Client: The target is the DUF6881 domain-containing protein from Naumannella halotolerans: MAKANHYIRVRWIHEYEELPVELYSELDSQGWELRKVEVFAGGRSQAADAYGGAGDTRLGGEPVLPIDEIALDPQFKPEFVDRREFEDAWRCARRSVARWAS

The starting antibody Fv, numbered sequentially along each chain, is: VH: QVQLVQSGAEVKKPGASVKVSCKASGYNVDGIIIHWVRQAPGQRLEWMGWIFHGGTGKKYSQKFQGRVTITRDTSASTAYMELSSLRSEDTAVYYCAGKDGEGYYLGNTKYWGQGTLVTVSS VL: DIQMTQSPSTLSASVGDRVTITCRASQSDKHSIAWYQQKPGKAPKLLIYDAKKLESGVPSRFSGSGSGTEFTLTISSLQPDDFATYYCQQYFYFVMTFGQGTKVEIK

Co-folded model of the target and the binder:
Amino acid sequence: MAKANHYIRVRWIHEYEELPVELYSELDSQGWELRKVEVFAGGRSQAADAYGGAGDTRLGGEPVLPIDEIALDPQFKPEFVDRREFEDAWRCARRSVARWAS
Amino acid sequence: QVQLVQSGAEVKKPGASVKVSCKASGYNVDGIIIHWVRQAPGQRLEWMGWIFHGGTGKKYSQKFQGRVTITRDTSASTAYMELSSLRSEDTAVYYCAGKDGEGYYLGNTKYWGQGTLVTVSS
Amino acid sequence: DIQMTQSPSTLSASVGDRVTITCRASQSDKHSIAWYQQKPGKAPKLLIYDAKKLESGVPSRFSGSGSGTEFTLTISSLQPDDFATYYCQQYFYFVMTFGQGTKVEIK
């Protein structure tokens, strides 16, 4: 029996420039975040894993809700994504953090 | 396993300001949202505002807009709430509250500070 | 502007009674409700989150239900430790709103 990670993308509808407008999460079978990418207005993004994160971005301290429960709040538009889409966002965030730090 | 420890009780005169501190420790403390909530004697819990612990994002309750300032010191893992132009009706226990992680999808609070009694009297 | 109205404001009950507390929100049809227990001189304690999920370490006699604008907290068999004040709380667009509380007293 194999338990695979799964991946979600959540669009977040709000007015605050300091908070992400999209979140990508790599989740284990219990819903714990393994990696996260936060995307901000204008396209800047920040990544986090178990060792920490760029800027304010950190892994959650509790399991992420099932996608259908996240969707009950109209601020959030969640969907499942595949690993390739997550890895693209992850790589982009790692490059962006380096440029933003300079 | 987050702990929130607040500064001690304060006695203030009307017109003064008070600044209450809330030191966070534990796993993922840098990513939590810290809320400030007060409770006057015999009254309901009253939300004052929040600050994103790892950044500058913040929001104030409209009731306290103009009198409250919520700030943080990331290196000390400490959030602050300052309330100015104090009145006797500001006498209350002031709490900081949060949860580990960012909690964007849920607005509940798991961890509470012990409370700080602020007494405003002439 | 969200308003939370709890009923009743005060409830007298005996050990072993089934207790139900109702919370009505002016807006919302989602499971964003939390329930807290507060004893005198203590900070609130989270019991229920997401309308119906039991927080770790909370006894199973506590349960939450509801959707839309009406939510309930139920204590299936009241225990001596359960005499306290109970608050519902909703968040919506980054705003936390508490009900006025329900004091559960010994009859």

All structures and outcomes here are computed predictions, with no experiment behind them.

What happens with isoleucine in place of heavy Tyr104?

Consultant: This CDR-H3 tyrosine rests against the target's Trp12, Pro20 and Leu23 and hydrogen-bonds to its Glu38. The change is expected to reduce affinity greatly, and no reliable binding geometry emerges. Isoleucine is hydrophobic but has neither a flat ring nor a hydroxyl, so hydrophobicity alone seems insufficient.

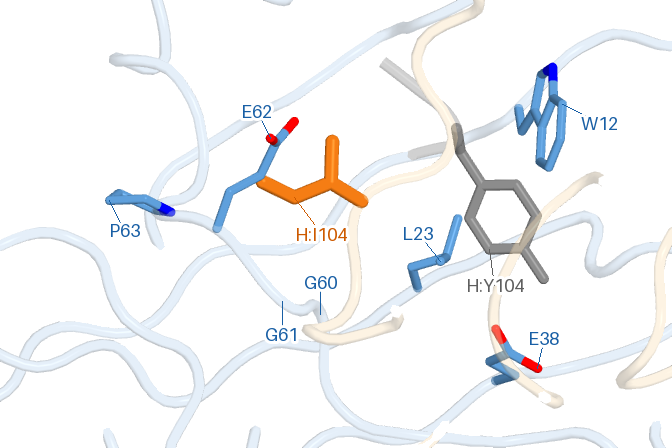
Isoleucine in place of heavy Tyr104, overlaid on the earlier pose, with the old side chain gray, the new one orange and target residues, including Trp12, Leu23 and Glu38, blue. Each close-up shows one of several predicted models, with close polar atoms joined by dashes; some don't hold up in repeat predictions, and the text doesn't count them.

Client: And alanine in place of heavy Gly55?

Consultant: Gly55, in CDR-H2, only grazes the target's Asp56. The variant underperforms badly in silico and cannot be placed with confidence. So faint a contact does not explain this; perhaps the loop needs a backbone shape that glycine adopts most easily.

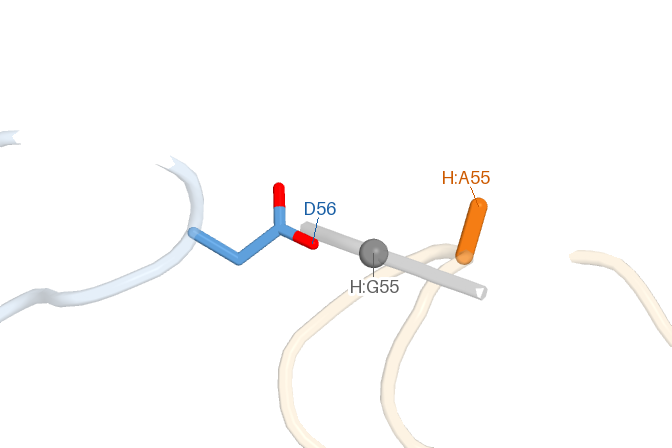
Alanine in place of heavy Gly55, beside target Asp56.

Client: What about glutamate in place of heavy Asp30, aspartate in place of heavy Gly31 and tyrosine in place of light Phe94?

Consultant: In CDR-H1, Asp30 forms a salt bridge with target Arg58, while Gly31 has no steady partner. Phe94, in CDR-L3, lies against the target's Trp12, His14, Tyr16 and Leu19. Together the changes are predicted to diminish binding sharply, leaving the pose uncertain. A longer acid, an added charge or a hydroxyl in a largely nonpolar patch could each be responsible.

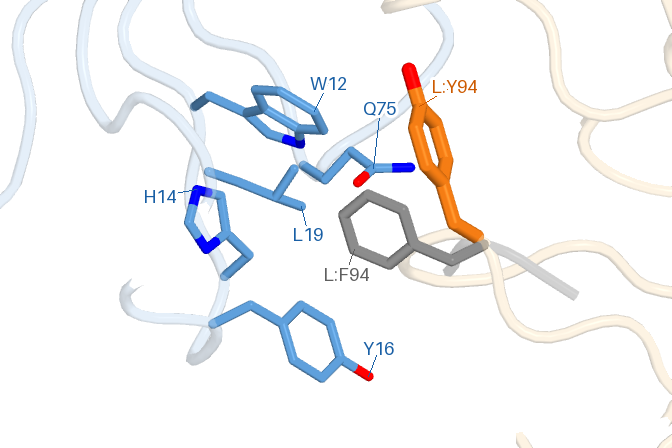
Tyrosine in place of light Phe94, near target Trp12, His14, Tyr16 and Leu19.

Client: How does proline in place of heavy Tyr105 fare?

Consultant: This CDR-H3 ring covers a hydrophobic patch formed by the target's Val10, Val64, Ile70 and Phe76. Proline underperforms in silico, with no dependable complex to inspect. It probably covers less of the patch and may also constrain the loop.

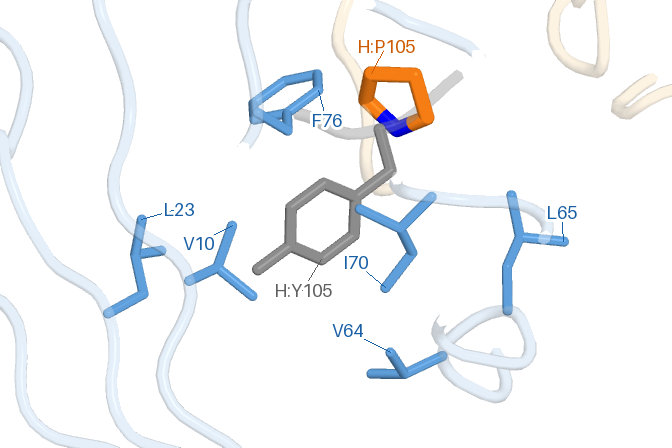
Proline in place of heavy Tyr105, with target Val10, Val64, Ile70 and Phe76.

Client: Suppose we have serine in place of heavy Thr56, asparagine in place of heavy Tyr104 and asparagine in place of light His31?

Consultant: Thr56 in CDR-H2 brushes target Glu18, Tyr104 occupies the site by target Trp12, and His31 in CDR-L1 leans on target Leu72. A large reduction in affinity is expected, and the new contacts are unclear. Losing the Tyr104 ring is a plausible cause, given the isoleucine result, but this step does not isolate it.

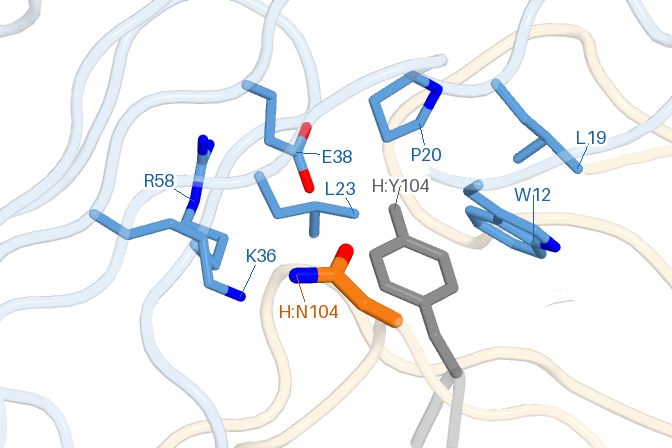
Asparagine in place of heavy Tyr104, overlaid on the earlier pose near target Trp12, Pro20, Leu23 and Glu38.

Client: What does arginine in place of light His31 do?

Consultant: The histidine's partner is target Leu72. This change is predicted to boost binding, and it enters the parent sequence. Arginine only skims target Pro74. Elsewhere, heavy Glu102 loses both an unfavorable approach to target Glu38 and a hydrogen bond to the backbone of target Arg58. These contacts offer no clear explanation, though added positive charge may suit an acidic target surface.

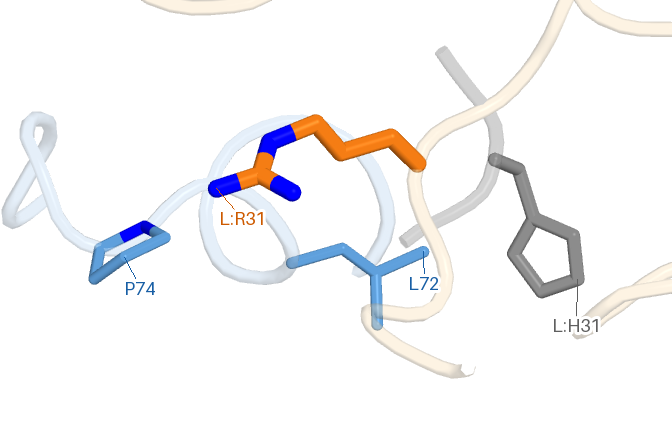
Arginine in place of light His31, near target Leu72 and Pro74.

Client: On that parent sequence, what about proline in place of heavy Tyr104?

Consultant: The tyrosine now touches target Phe76 as well as Trp12, Pro20 and Leu23, and still bonds to Glu38. Proline underperforms severely in silico and yields no trustworthy pose. Removing the ring and hydroxyl while restricting the backbone likely spoils the fit.

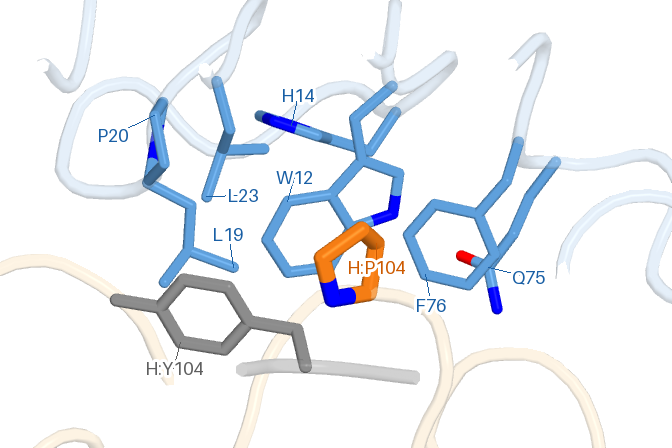
Proline in place of heavy Tyr104, overlaid on the earlier pose near target Trp12, Pro20, Leu23 and Phe76.

Client: And serine in place of heavy Gly55, isoleucine in place of heavy Tyr104 and leucine in place of light Tyr93?

Consultant: Gly55 has no steady target contact here, Tyr104 sits in its usual site, and Tyr93 in CDR-L3 rests on target Gln75. The combination is expected to reduce affinity steeply. Its geometry is unresolved, but both heavy positions have already proved sensitive to single changes, so either could contribute.

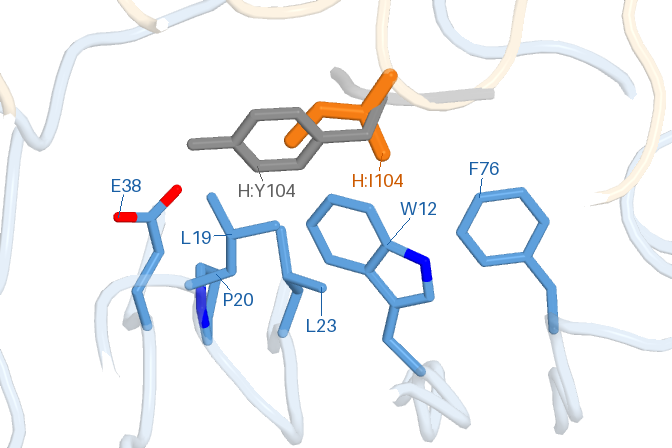
Isoleucine in place of heavy Tyr104, among target Trp12, Pro20, Leu23, Glu38 and Phe76.

Client: What if the step has serine in place of heavy Gly55, serine in place of heavy Thr56 and leucine in place of light Tyr93?

Consultant: Gly55 lacks a steady partner, Thr56 lightly touches target Glu18, and Tyr93 meets target Gln75. Binding is predicted to diminish greatly, with no convincing placement even though heavy Tyr104 remains. Losing the glycine is again a suspect, although the other changes may matter too.

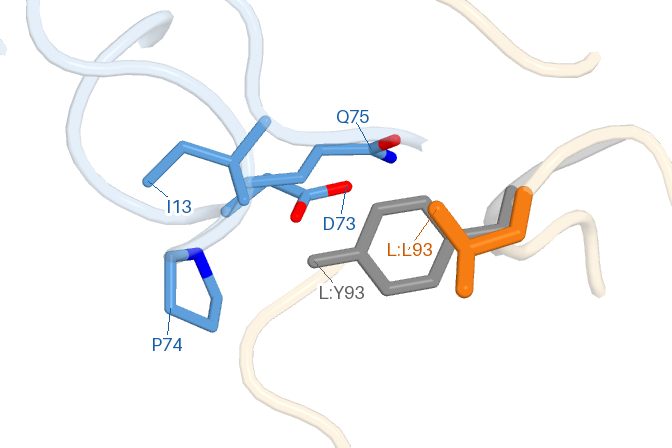
Leucine in place of light Tyr93, near target Ile13, Asp73, Pro74 and Gln75.

Client: In the light chain, how about glutamate in place of Asp50, glutamate in place of Tyr93 and tyrosine in place of Phe94?

Consultant: Asp50 in CDR-L2 sits near the like charge of target Glu69. Tyr93 contacts target Gln75, and Phe94 now meets target Trp12 and Leu19. This variant underperforms by a wide margin in silico, and its contacts cannot be read reliably. It keeps one acid, adds another and makes Phe94's ring more polar, which may suit this acidic, partly hydrophobic surface poorly.

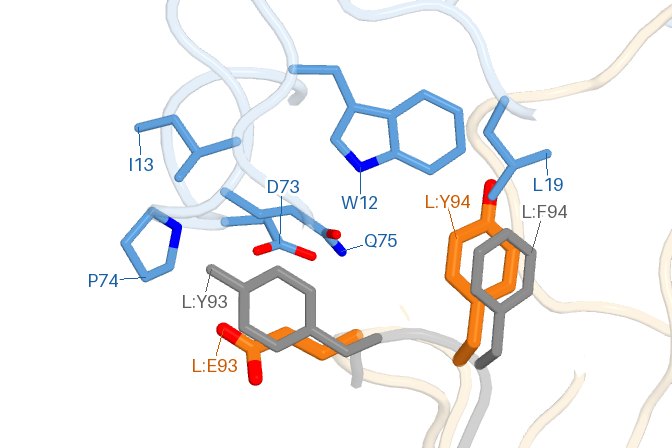
Tyrosine in place of light Phe94 and glutamate in place of light Tyr93, overlaid on the earlier pose near target Trp12, Leu19, Asp73 and Gln75.

Client: And aspartate in place of light Phe94?

Consultant: That removes the ring lying against target Trp12 and Leu19. It is expected to reduce affinity drastically, and no clear pose results. A short, charged side chain is probably costly to strip of water beside those nonpolar residues.

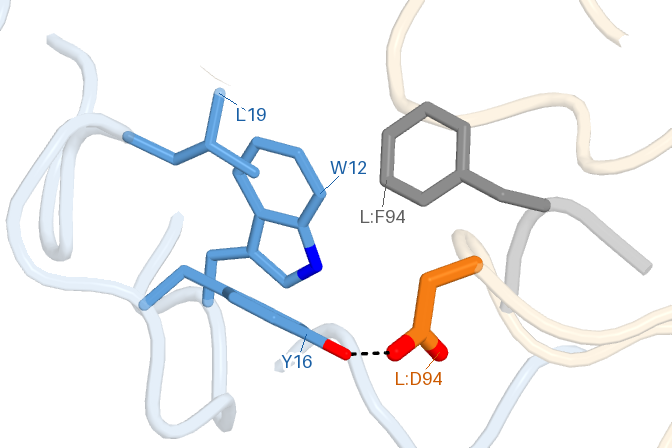
Aspartate in place of light Phe94, beside target Trp12, Tyr16 and Leu19.

Client: What comes of leucine in place of heavy Tyr105?

Consultant: The tyrosine still spans target Val10, Val64, Ile70 and Phe76. Leucine is predicted to diminish binding strongly, leaving the arrangement in doubt. Taken with proline, it suggests that this patch needs the reach and broad face of an aromatic ring.

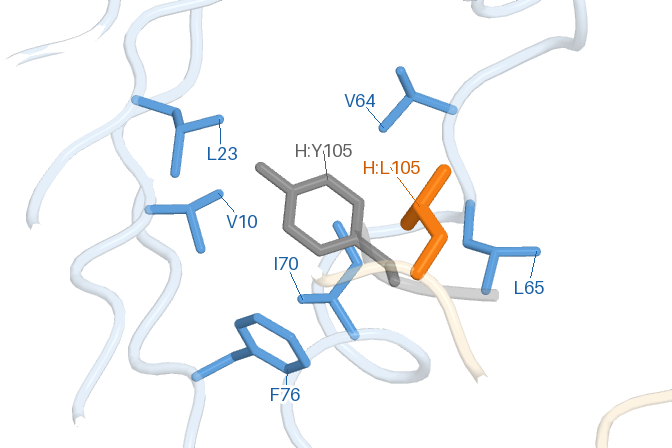
Leucine in place of heavy Tyr105, with target Val10, Val64, Ile70 and Phe76.

Client: And tryptophan in place of heavy Tyr104?

Consultant: Tyrosine combines packing around target Trp12 with a hydrogen bond to target Glu38. In silico, tryptophan underperforms heavily and has no well-defined pose. Being aromatic is apparently insufficient, so the site may depend on tyrosine's particular size or its hydroxyl.

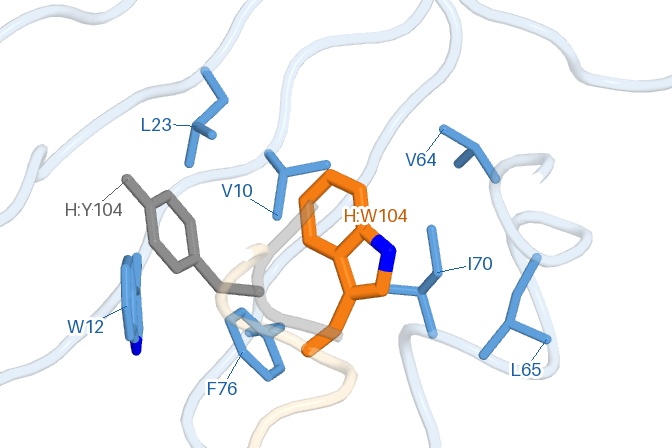
Tryptophan in place of heavy Tyr104, near target Val10, Trp12, Leu23 and Phe76.

Client: What about leucine in place of heavy Phe52, leucine in place of heavy Gly101 and phenylalanine in place of light Arg31?

Consultant: Phe52 in CDR-H2 touches target Leu19, the backbone of Gly101 in CDR-H3 hydrogen-bonds to target Lys36, and Arg31 grazes target Pro74. Affinity is expected to be much reduced, and no credible complex appears. Crowding at the glycine or losing the positive charge could contribute, but the causes cannot be separated.

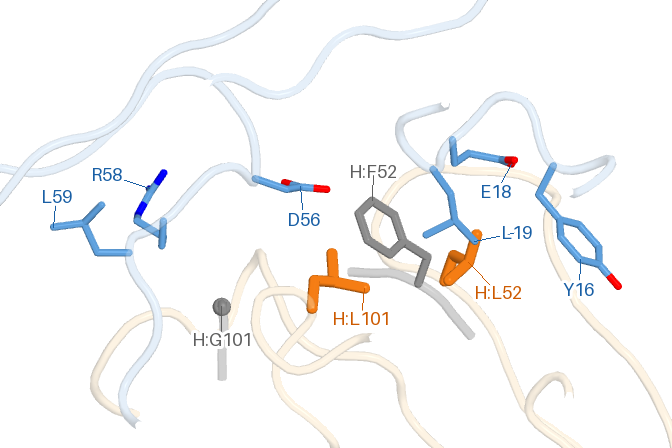
Leucines in place of heavy Phe52 and Gly101, near target Leu19, Asp56 and Arg58.

Client: And leucines in place of heavy Phe52 and Gly101, with asparagine in place of heavy Glu102?

Consultant: The first two contact target Leu19 and Lys36 as before, and Glu102 in CDR-H3 lies against target Gly60. This set underperforms in silico. Leu52 meets target Asp56, Leu101 meets target Arg58, and Asn102 touches target Gly60 and Val64 while bonding to the backbone of Glu62. Heavy Asn28, His53 and Gly57 gain contacts too, but heavy Asp30 loses its salt bridge to target Arg58. That loss or loop strain may outweigh the gains.

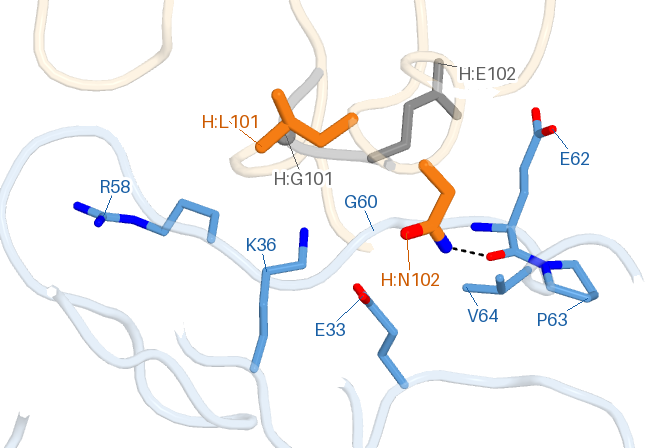
Asparagine in place of heavy Glu102 and leucine in place of heavy Gly101, near target Lys36, Arg58, Gly60, Glu62 and Val64.

Client: How about arginine in place of Gly31, leucine in place of Phe52 and arginine in place of Leu106, all in the heavy chain?

Consultant: Gly31 brushes target Asp56, Phe52 rests on target Leu19, and Leu106 in CDR-H3 contacts target Leu65. The step is expected to enhance affinity, and all three changes join the parent sequence.

Heavy Arg31 lies along target Leu59, Gly60 and Gly61, hydrogen-bonding to the Gly60 backbone. Leu52 touches target Leu19 and Asp56, while Arg106 keeps the contact with target Leu65. The backbones of heavy Gly55, Thr56 and Gly57 gain hydrogen bonds to target Asp56. The arginines may complement the acidic surface, and the smaller leucine may let CDR-H2 settle closer. No single change earns the credit, however, and Leu52 also appears in two variants that underperform.

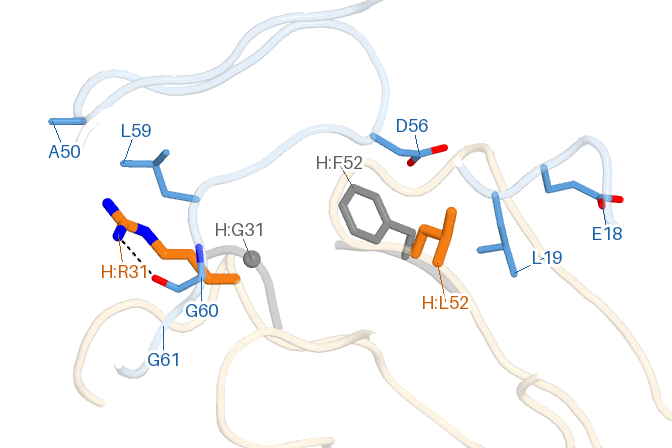
Arginine in place of heavy Gly31 and leucine in place of heavy Phe52, with the old binder overlaid on the new pose near target Leu19, Asp56, Leu59, Gly60 and Gly61.

Client: What does valine in place of heavy Gly54 do?

Consultant: This CDR-H2 glycine bonds through its backbone to target Asp56. Predicted binding is about the same, so the parent sequence keeps glycine. The pose shifts, with valine against target Glu18 and Asp56. Heavy Trp50 gains contact with target Tyr16, and heavy Leu52 and Thr56 with target Glu18, but heavy Arg31 loses its hold on target Leu59 and Gly60. The gains and losses seem to cancel.

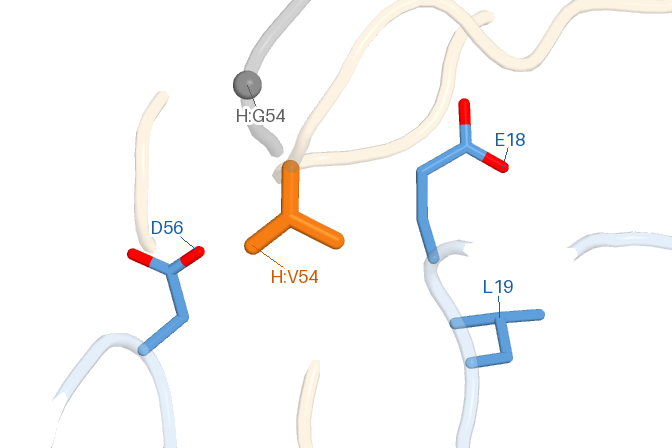
Valine in place of heavy Gly54, with the old binder overlaid on the new pose near target Glu18, Leu19 and Asp56.

Client: Which design is best overall?

Consultant: The one carrying light Arg31 with heavy Arg31, Leu52 and Arg106. It far outperforms the starting design in silico, and its interface is predicted with moderate confidence. Its sequence is: VH: QVQLVQSGAEVKKPGASVKVSCKASGYNVDRIIIHWVRQAPGQRLEWMGWILHGGTGKKYSQKFQGRVTITRDTSASTAYMELSSLRSEDTAVYYCAGKDGEGYYRGNTKYWGQGTLVTVSS VL: DIQMTQSPSTLSASVGDRVTITCRASQSDKRSIAWYQQKPGKAPKLLIYDAKKLESGVPSRFSGSGSGTEFTLTISSLQPDDFATYYCQQYFYFVMTFGQGTKVEIK

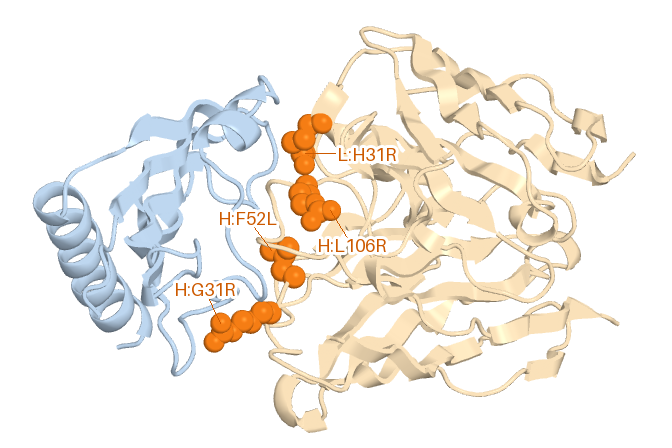
The whole final complex, with the target pale blue, the binder pale orange and side chains that differ from the start as orange spheres.

Client: So what does this target want from a binder?

Consultant: The predictions favor an aromatic core: heavy Tyr104 against target Trp12, Pro20 and Leu23, heavy Tyr105 over target Val10, Val64, Ile70 and Phe76, and light Phe94 on target Leu19. Around it, they favor arginine at light position 31 and, as a group, arginines at heavy positions 31 and 106 with leucine at 52. They also favor a CDR-H2 loop that keeps Gly55 and offers its backbone to target Asp56.

They argue against replacing either core tyrosine, even with the hydrophobic residues tried, against adding a side chain at heavy Gly55, and against an acid at light Phe94. Extra acids elsewhere and bulk at heavy Gly101 also look unfavorable, though that evidence comes only from combined changes.